The target, the transcriptional activator protein CzcR from an unclassified Halodesulfovibrio: MPTGAEGHTAFCSGFSFWRPAGVRNVYPEEYGMRKRILVVEDDPNVLEYMINFLQSGDYDAVGAQNGNTALNLASGTPFDLITLNMEMRNDSGAVVYKQLASGNYNRETPFIFVGGPKEIHQAIPNAVATVTKPFDPDRMLTIIRQTLGE

The starting binder, a helical miniprotein of 72 residues: MSPMERKFREQFDEVAEIAEKNPEHREQAEAVMGLIREALDQLENHSPDDPKTQEAVADAALDIHALKQALR

In silico complex, binder last:
Amino acid sequence: MPTGAEGHTAFCSGFSFWRPAGVRNVYPEEYGMRKRILVVEDDPNVLEYMINFLQSGDYDAVGAQNGNTALNLASGTPFDLITLNMEMRNDSGAVVYKQLASGNYNRETPFIFVGGPKEIHQAIPNAVATVTKPFDPDRMLTIIRQTLGE
Amino acid sequence: MSPMERKFREQFDEVAEIAEKNPEHREQAEAVMGLIREALDQLENHSPDDPKTQEAVADAALDIHALKQALR
């Protein structure tokens, strides 16, 4: 056991290792509260960026680079929220939305549209927002937290 | 006439122009015009909260976007 770093263990989100001497472990009940978000985005750099900022916001973020991958992931997993790029090069965002929203596991899952017509979400029952590109990460996280009751 | 009905009437005219000027997308554009007509009919004859109205409105909005994306 390395004792030279007094009181320091790996104290991070999702684990209980990080504790200074005499400090109790962190909050076990918070491990089971992490919301799971599907990010559908065909640009791999944008996808990596979105995954990273969502994970830094304490979400379990899962990425899909195309509609077929998104469907495969969504067919077996209920997500708490889905972000969908409406302007993907090789997938119609409208078709991907319809396929995801008609499935058994995500029929009522809230959607955030990225790109596409301003306010298109107002025409769509489980769509809660449309965000323009380039998007502000802080605004995106605010919308997500409001949608998820946080 | 509601704001949503006015918007769909404007989009109908826009999509009709797309059909006229873009023969390679004419079939898709004409299908979208049909969806807009169904949405307008539902909005005129039923509550906006009626599930069939909501479905017709969503279908029209989504397919207008898909058509415009296909033009790019």

The site combines helices and loops of the target, and the binder meets it with its third helix. Binder Q54, V57 and A58 rest on target P125, A123 and I124, respectively. Binder L62 sits among target A94, Y97, K98 and I124, while binder D63 forms a salt bridge with K98. Farther along, binder H65 and Q69 hydrogen-bond to a target loop.

All structures and binding outcomes here are computed, and none has been measured by experiment. Each variant is made from, and compared with, the parent sequence, meaning the best design up to that point. Substitutions always refer to the binder and are carried forward only where stated.

## Variant 1: L62D

With L62D, predicted binding goes down. The leucine, in helix 3, packs against target A94, Y97, K98 and I124, whereas the aspartate variant has no reliable modelled pose. Aspartate is shorter and costly to remove from water, so it probably suits this largely nonpolar pocket poorly, even with a lysine nearby.

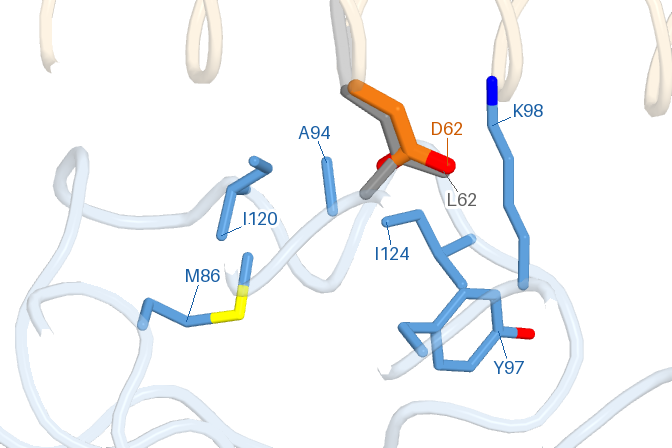
L62D laid onto the parent's pose, with the old side chain gray, the new one orange and target residues, including A94, Y97, K98 and I124, blue. Each close-up shows one of several predicted models, with close polar atoms joined by dashes; the description keeps to bonds found in a majority of the models.

## Variant 2: A66T

A66T pushes predicted binding downward. The alanine, one turn beyond L62, only grazes target S92 and A94, and with threonine the binder cannot be placed with confidence. A light contact need not mean spare room: the branched side chain may crowd the target, and it also favors a helix less than alanine does.

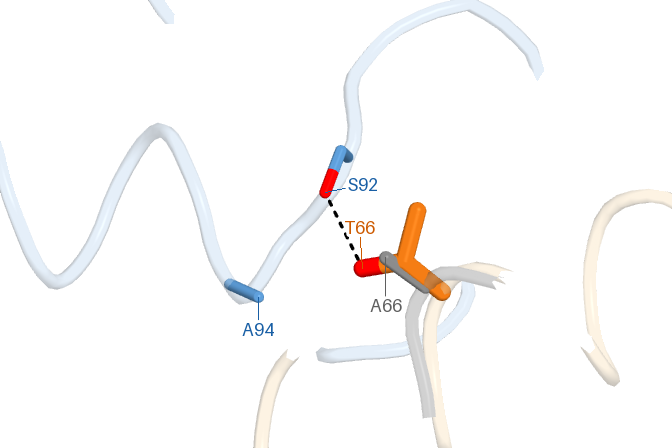
A66T beside target S92 and A94.

## Variant 3: D63Y

The D63Y variant is predicted to bind the target less well. Tyrosine removes the negative charge that pairs this helix 3 position with target K98, and no dependable pose emerges. The likely lesson is that an aromatic ring does not make up for the salt bridge.

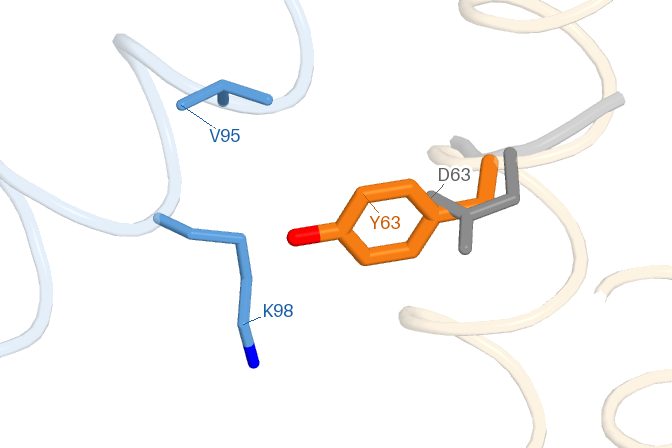
D63Y with target V95 and K98.

## Variant 4: V57I+A58F

Carrying V57I+A58F, the binder is expected to be weaker than the parent sequence. The original residues lie against target A123 and I124; with both enlarged, the placement becomes uncertain. Extra bulk may hold helix 3 away from the surface, although the effects of the two substitutions cannot be separated.

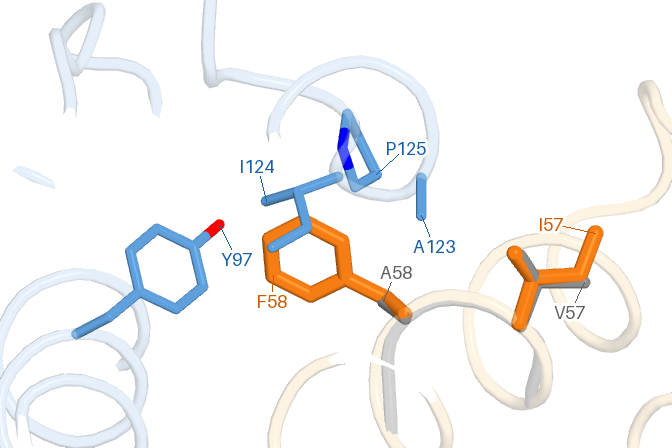
V57I+A58F laid onto the parent's pose, near target Y97, A123, I124 and P125.

## Variant 5: H65G

Modelled binding falls with H65G. The histidine hydrogen-bonds to the backbone of target M86 and packs against P117, while the glycine variant finds no convincing pose. Glycine offers no side chain to cover this surface and tends to loosen a helix, either of which could account for the loss.

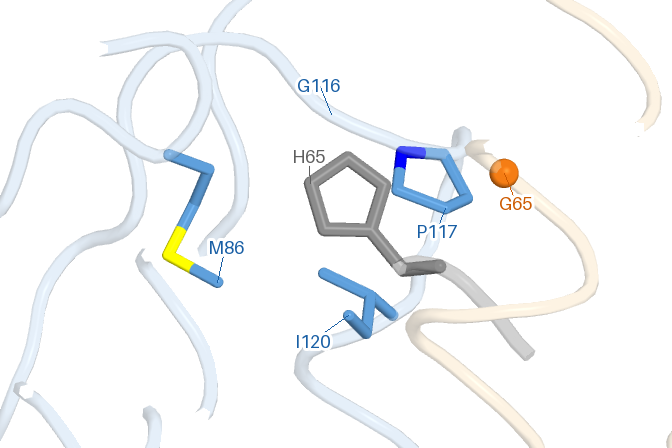
H65G with target M86, G116, P117 and I120.

## Variant 6: E10A+K68L

E10A+K68L lowers predicted binding. Neither E10 in helix 1 nor K68 in helix 3 touches the target consistently, yet the variant's pose is unreliable. The contacts do not explain this result.

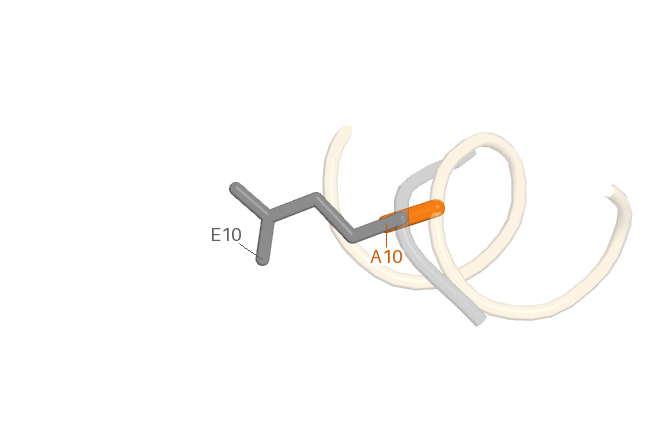
E10A, with no target residue close enough to be drawn.

## Variant 7: L35A+A58S

For the L35A+A58S variant, the computed interface binds about as well as before. Position 35, in helix 2, makes no lasting target contact with either residue. Serine at 58 rests on target I124 just as alanine does, and binder H65 gains packing against target I120. Position 58 thus appears to accept a small polar side chain. With no clear gain, the parent sequence stays.

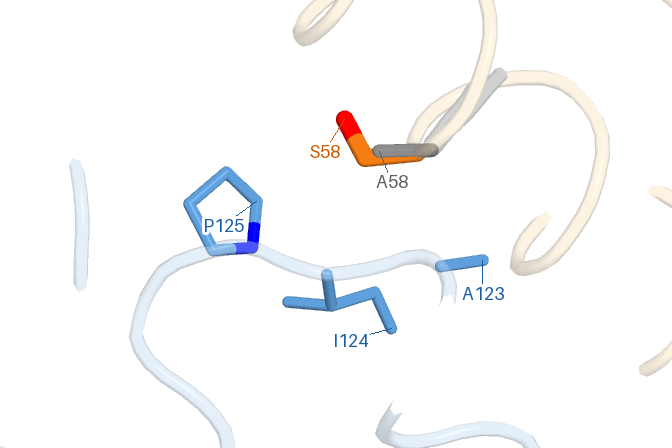
A58S beside target A123, I124 and P125.

## Variant 8: P3R+M4W

Carrying P3R+M4W, the binder is predicted to be stronger than the parent sequence. Neither original residue, near the start of helix 1, holds a steady contact with the target, and the arginine makes none in this model either. The tryptophan, however, packs onto target Q122 and A123, extending the interface beyond helix 3. Its broad ring is a plausible source of the gain, though the pair is tested together. Both substitutions enter the parent sequence.

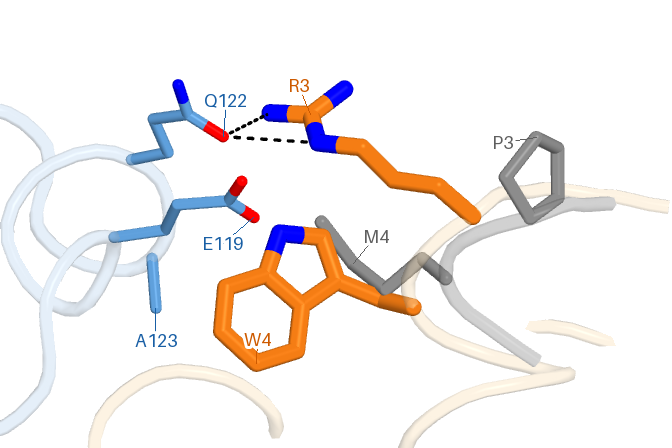
P3R+M4W with target E119, Q122 and A123.

## Variant 9: R3Q+L62V

With R3Q+L62V, predicted binding drops sharply, and the model no longer settles on a pose. R3 has no stable target contact in the parent, whereas L62 fills the pocket of target A94, Y97, K98 and I124. Valine is nonpolar but shorter and less suited to a helix, so it may fail to reach into that pocket. A cost from losing the arginine cannot be excluded.

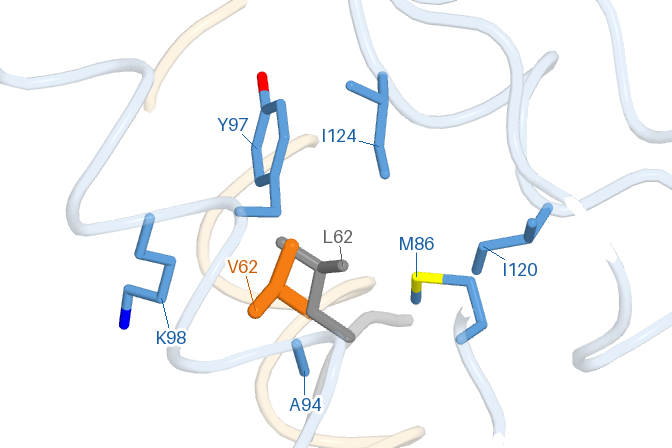
L62V among target A94, Y97, K98 and I124.

## Variant 10: D59E+R72K

D59E+R72K moves expected binding downward. In the current parent, D59 in helix 3 forms a salt bridge with target K98, and the terminal R72 brushes target E87. Both substitutions preserve charge, yet the variant cannot be positioned reliably. The reach and shape of a charged group may matter as well as its sign, though it is unclear which position is responsible.

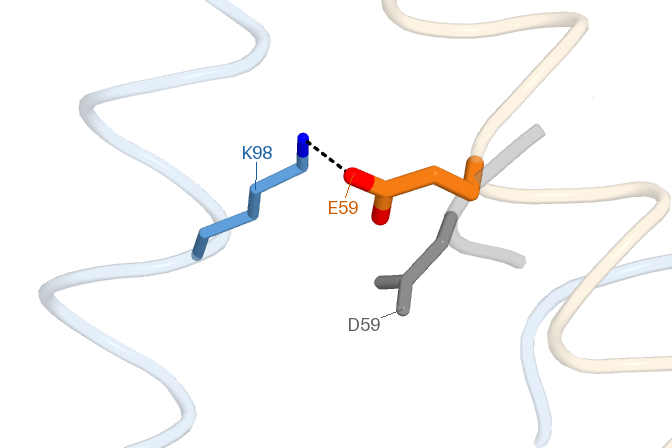
D59E beside target K98.

## Variant 11: W4Q+D63G

The W4Q+D63G variant binds far worse in the prediction and has no trustworthy pose. It gives up both the ring lying on target Q122 and A123 and the carboxylate paired with target K98, while glycine may also destabilize helix 3. The result fits a role for both contacts without showing their separate worth.

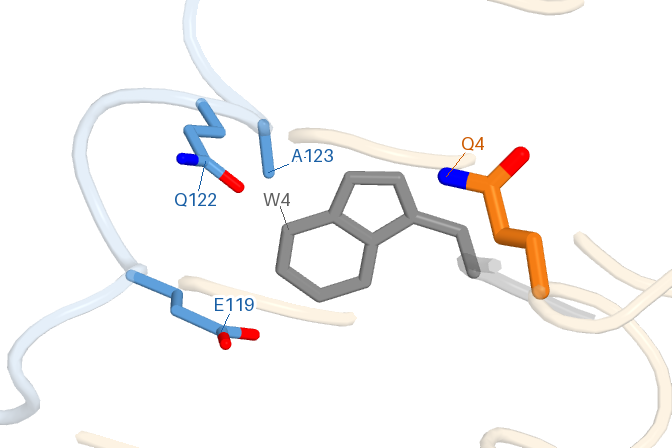
W4Q with target E119, Q122 and A123.

## Variant 12: L62S+A66N

With L62S+A66N, the binder is expected to be much weaker than the parent sequence, and its position on the target is unresolved. Serine is too small and polar to reproduce leucine's packing on target A94, Y97, K98 and I124. Asparagine adds polar bulk where alanine just reaches target S92 and A94. Either could be harmful, in keeping with the earlier losses at both positions.

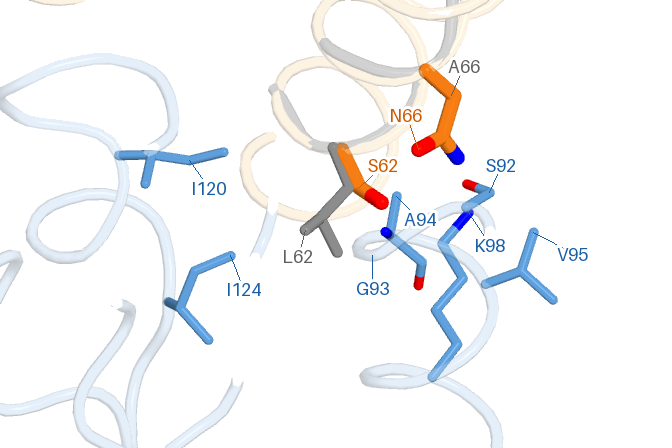
L62S+A66N laid onto the parent's pose, near target S92, A94, K98 and I124.

## Variant 13: Q54T+Q69E

Predicted binding declines with Q54T+Q69E. Near the start of helix 3, Q54 lightly touches target A123 and P125, and threonine keeps only the touch on A123. Near its end, Q69 hydrogen-bonds to the backbone of target M88, whereas glutamate merely grazes M86. Glutamate resembles glutamine in shape but cannot donate a hydrogen bond through its side chain. That may explain the decline, although Q54T could contribute.

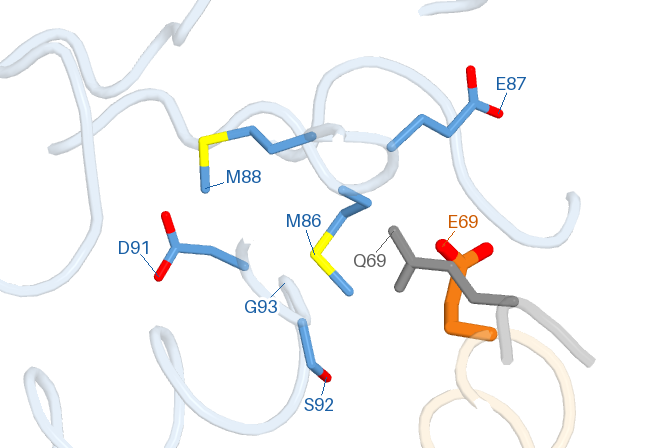
Q69E beside the target loop containing M86, E87, M88 and S92.

## Variant 14: V57F

V57F pushes predicted binding steeply downward. Valine packs against target A123, and with phenylalanine no credible pose is found. Since this substitution stands alone, the loss belongs to position 57. The ring is probably too large for so close a fit, which agrees with the decline seen when V57I and A58F are combined.

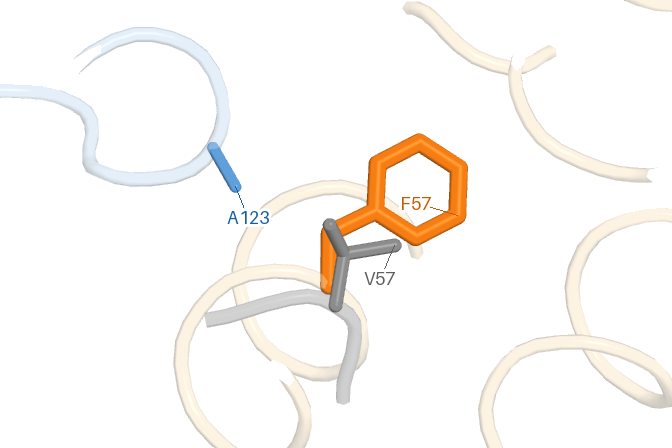
V57F against target A123.

## Variant 15: R72I

For the R72I variant, the interface is computed to bind worse. The arginine, just past helix 3, makes only glancing contact with target E87, yet the isoleucine variant's placement is doubtful. Lost charge attraction is possible, but the variant containing R72K keeps the charge and also declines. So faint a contact does not settle the cause.

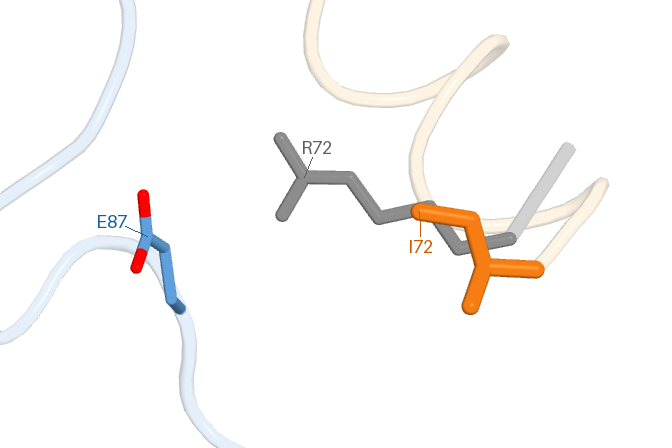
R72I near target E87.

## Variant 16: W4F+A61E

Carrying W4F+A61E, the binder is predicted to be far weaker than the parent sequence, with no well-defined pose. Phenylalanine offers a smaller ring than the tryptophan that covers target Q122 and A123. In helix 3, glutamate puts length and charge where alanine just touches the nonpolar target residues I120 and A123. Since that change could be enough by itself, the variant does not show whether phenylalanine would serve at position 4.

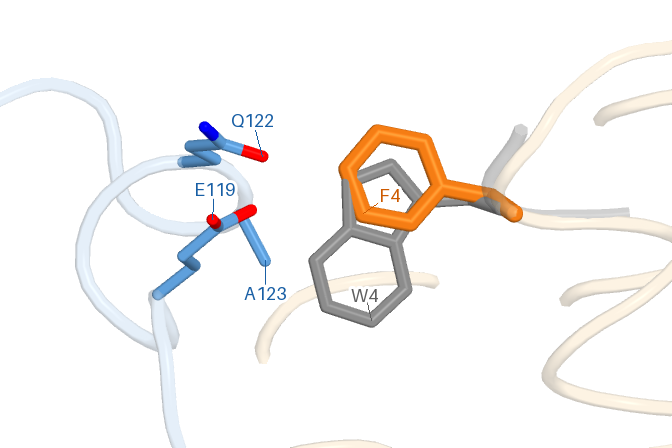
W4F with target E119, Q122 and A123.

## Variant 17: Q69W

With Q69W, predicted binding rises greatly. Tryptophan retains the hydrogen bond that glutamine makes to the backbone of target M88, and adds packing against N90, D91 and S92 in the same loop. The indole ring combines an NH donor with a broad, flat face, which probably lets it cover the loop without giving up the polar contact. Glutamate, tried here earlier, offers neither feature. Q69W joins the parent sequence.

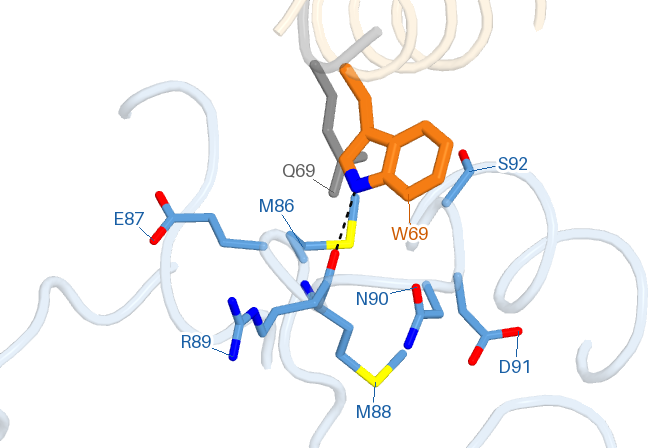
Q69W against the target loop, including M88, N90, D91 and S92.

## Variant 18: H65E

H65E moves predicted binding upward. In the parent, the histidine hydrogen-bonds to the backbone of target M86 and packs on M86 and P117. Glutamate gives up the M86 contacts and packs on target A94, P117 and I120, while binder W69 gains a hydrogen bond to the backbone of target D91.

The histidine's hydrogen bond is therefore dispensable in this setting. Taken with the loss from glycine, this suggests that position 65 needs a side chain that can lie along the surface, as glutamate's methylene groups can. No salt bridge appears, so the charge cannot readily be credited. H65E is retained.

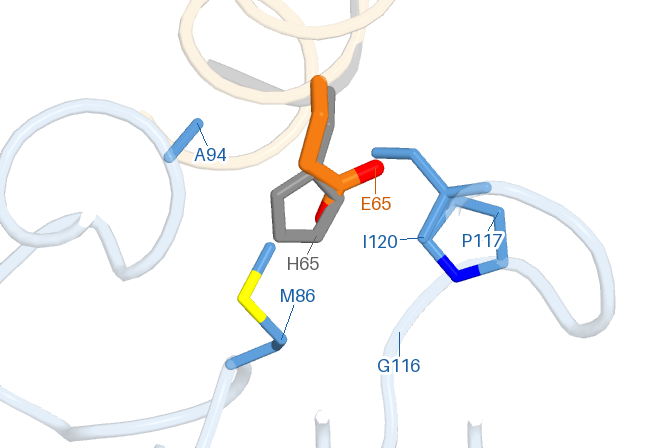
H65E with target M86, A94, P117 and I120.

## The resulting design

The best design overall carries P3R+M4W+H65E+Q69W: MSRWERKFREQFDEVAEIAEKNPEHREQAEAVMGLIREALDQLENHSPDDPKTQEAVADAALDIEALKWALR

Its modelled interface is confident, and its predicted binding is far better than that of the starting binder. In this complex, binder R3 also forms a salt bridge with target E119 and a hydrogen bond to Q122, contacts not seen when the arginine is first introduced.

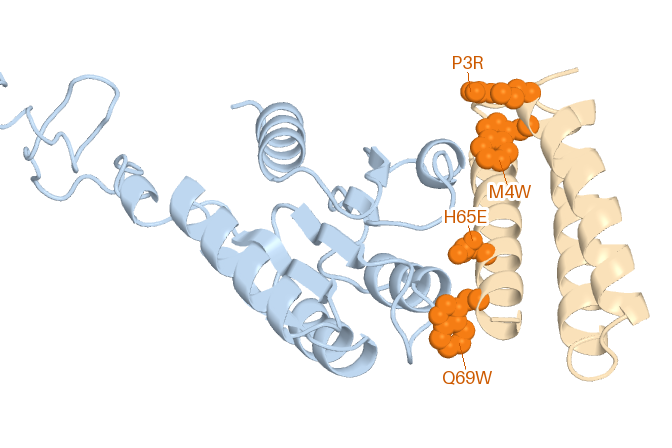
The whole final complex, with the target pale blue, the binder pale orange and the side chains that differ from the start as orange spheres.

## What the target asks of a binder

The predictions favor a closely fitted helix 3. At its center, binder position 62 takes leucine, packed among target A94, Y97, K98 and I124, with aspartate at 63 paired to K98. Valine at 57 suits target A123, and Q54 rests on P125. Position 65 does best with glutamate lying across target A94, P117 and I120. Small residues appear to suit 58, 61 and 66, with serine tolerated at 58.

Large side chains are favored at the edges. Tryptophan at 69 gives the clearest predicted gain, both covering the target loop from M88 to S92 and hydrogen-bonding to its backbone. At the other edge, R3 and W4 together engage target E119, Q122 and A123.

The predictions argue against shortening L62 or making it polar, removing the charge at 63, placing glycine at 65, and adding bulk at 57 or 66. Tested only in pairs, a ring at 58 and glutamate at 61 or 69 are also suspect, and R72 is best left in place. On this surface, the models reward added size where it reaches uncovered target at the rim, and tend to penalize it where the helix already sits close.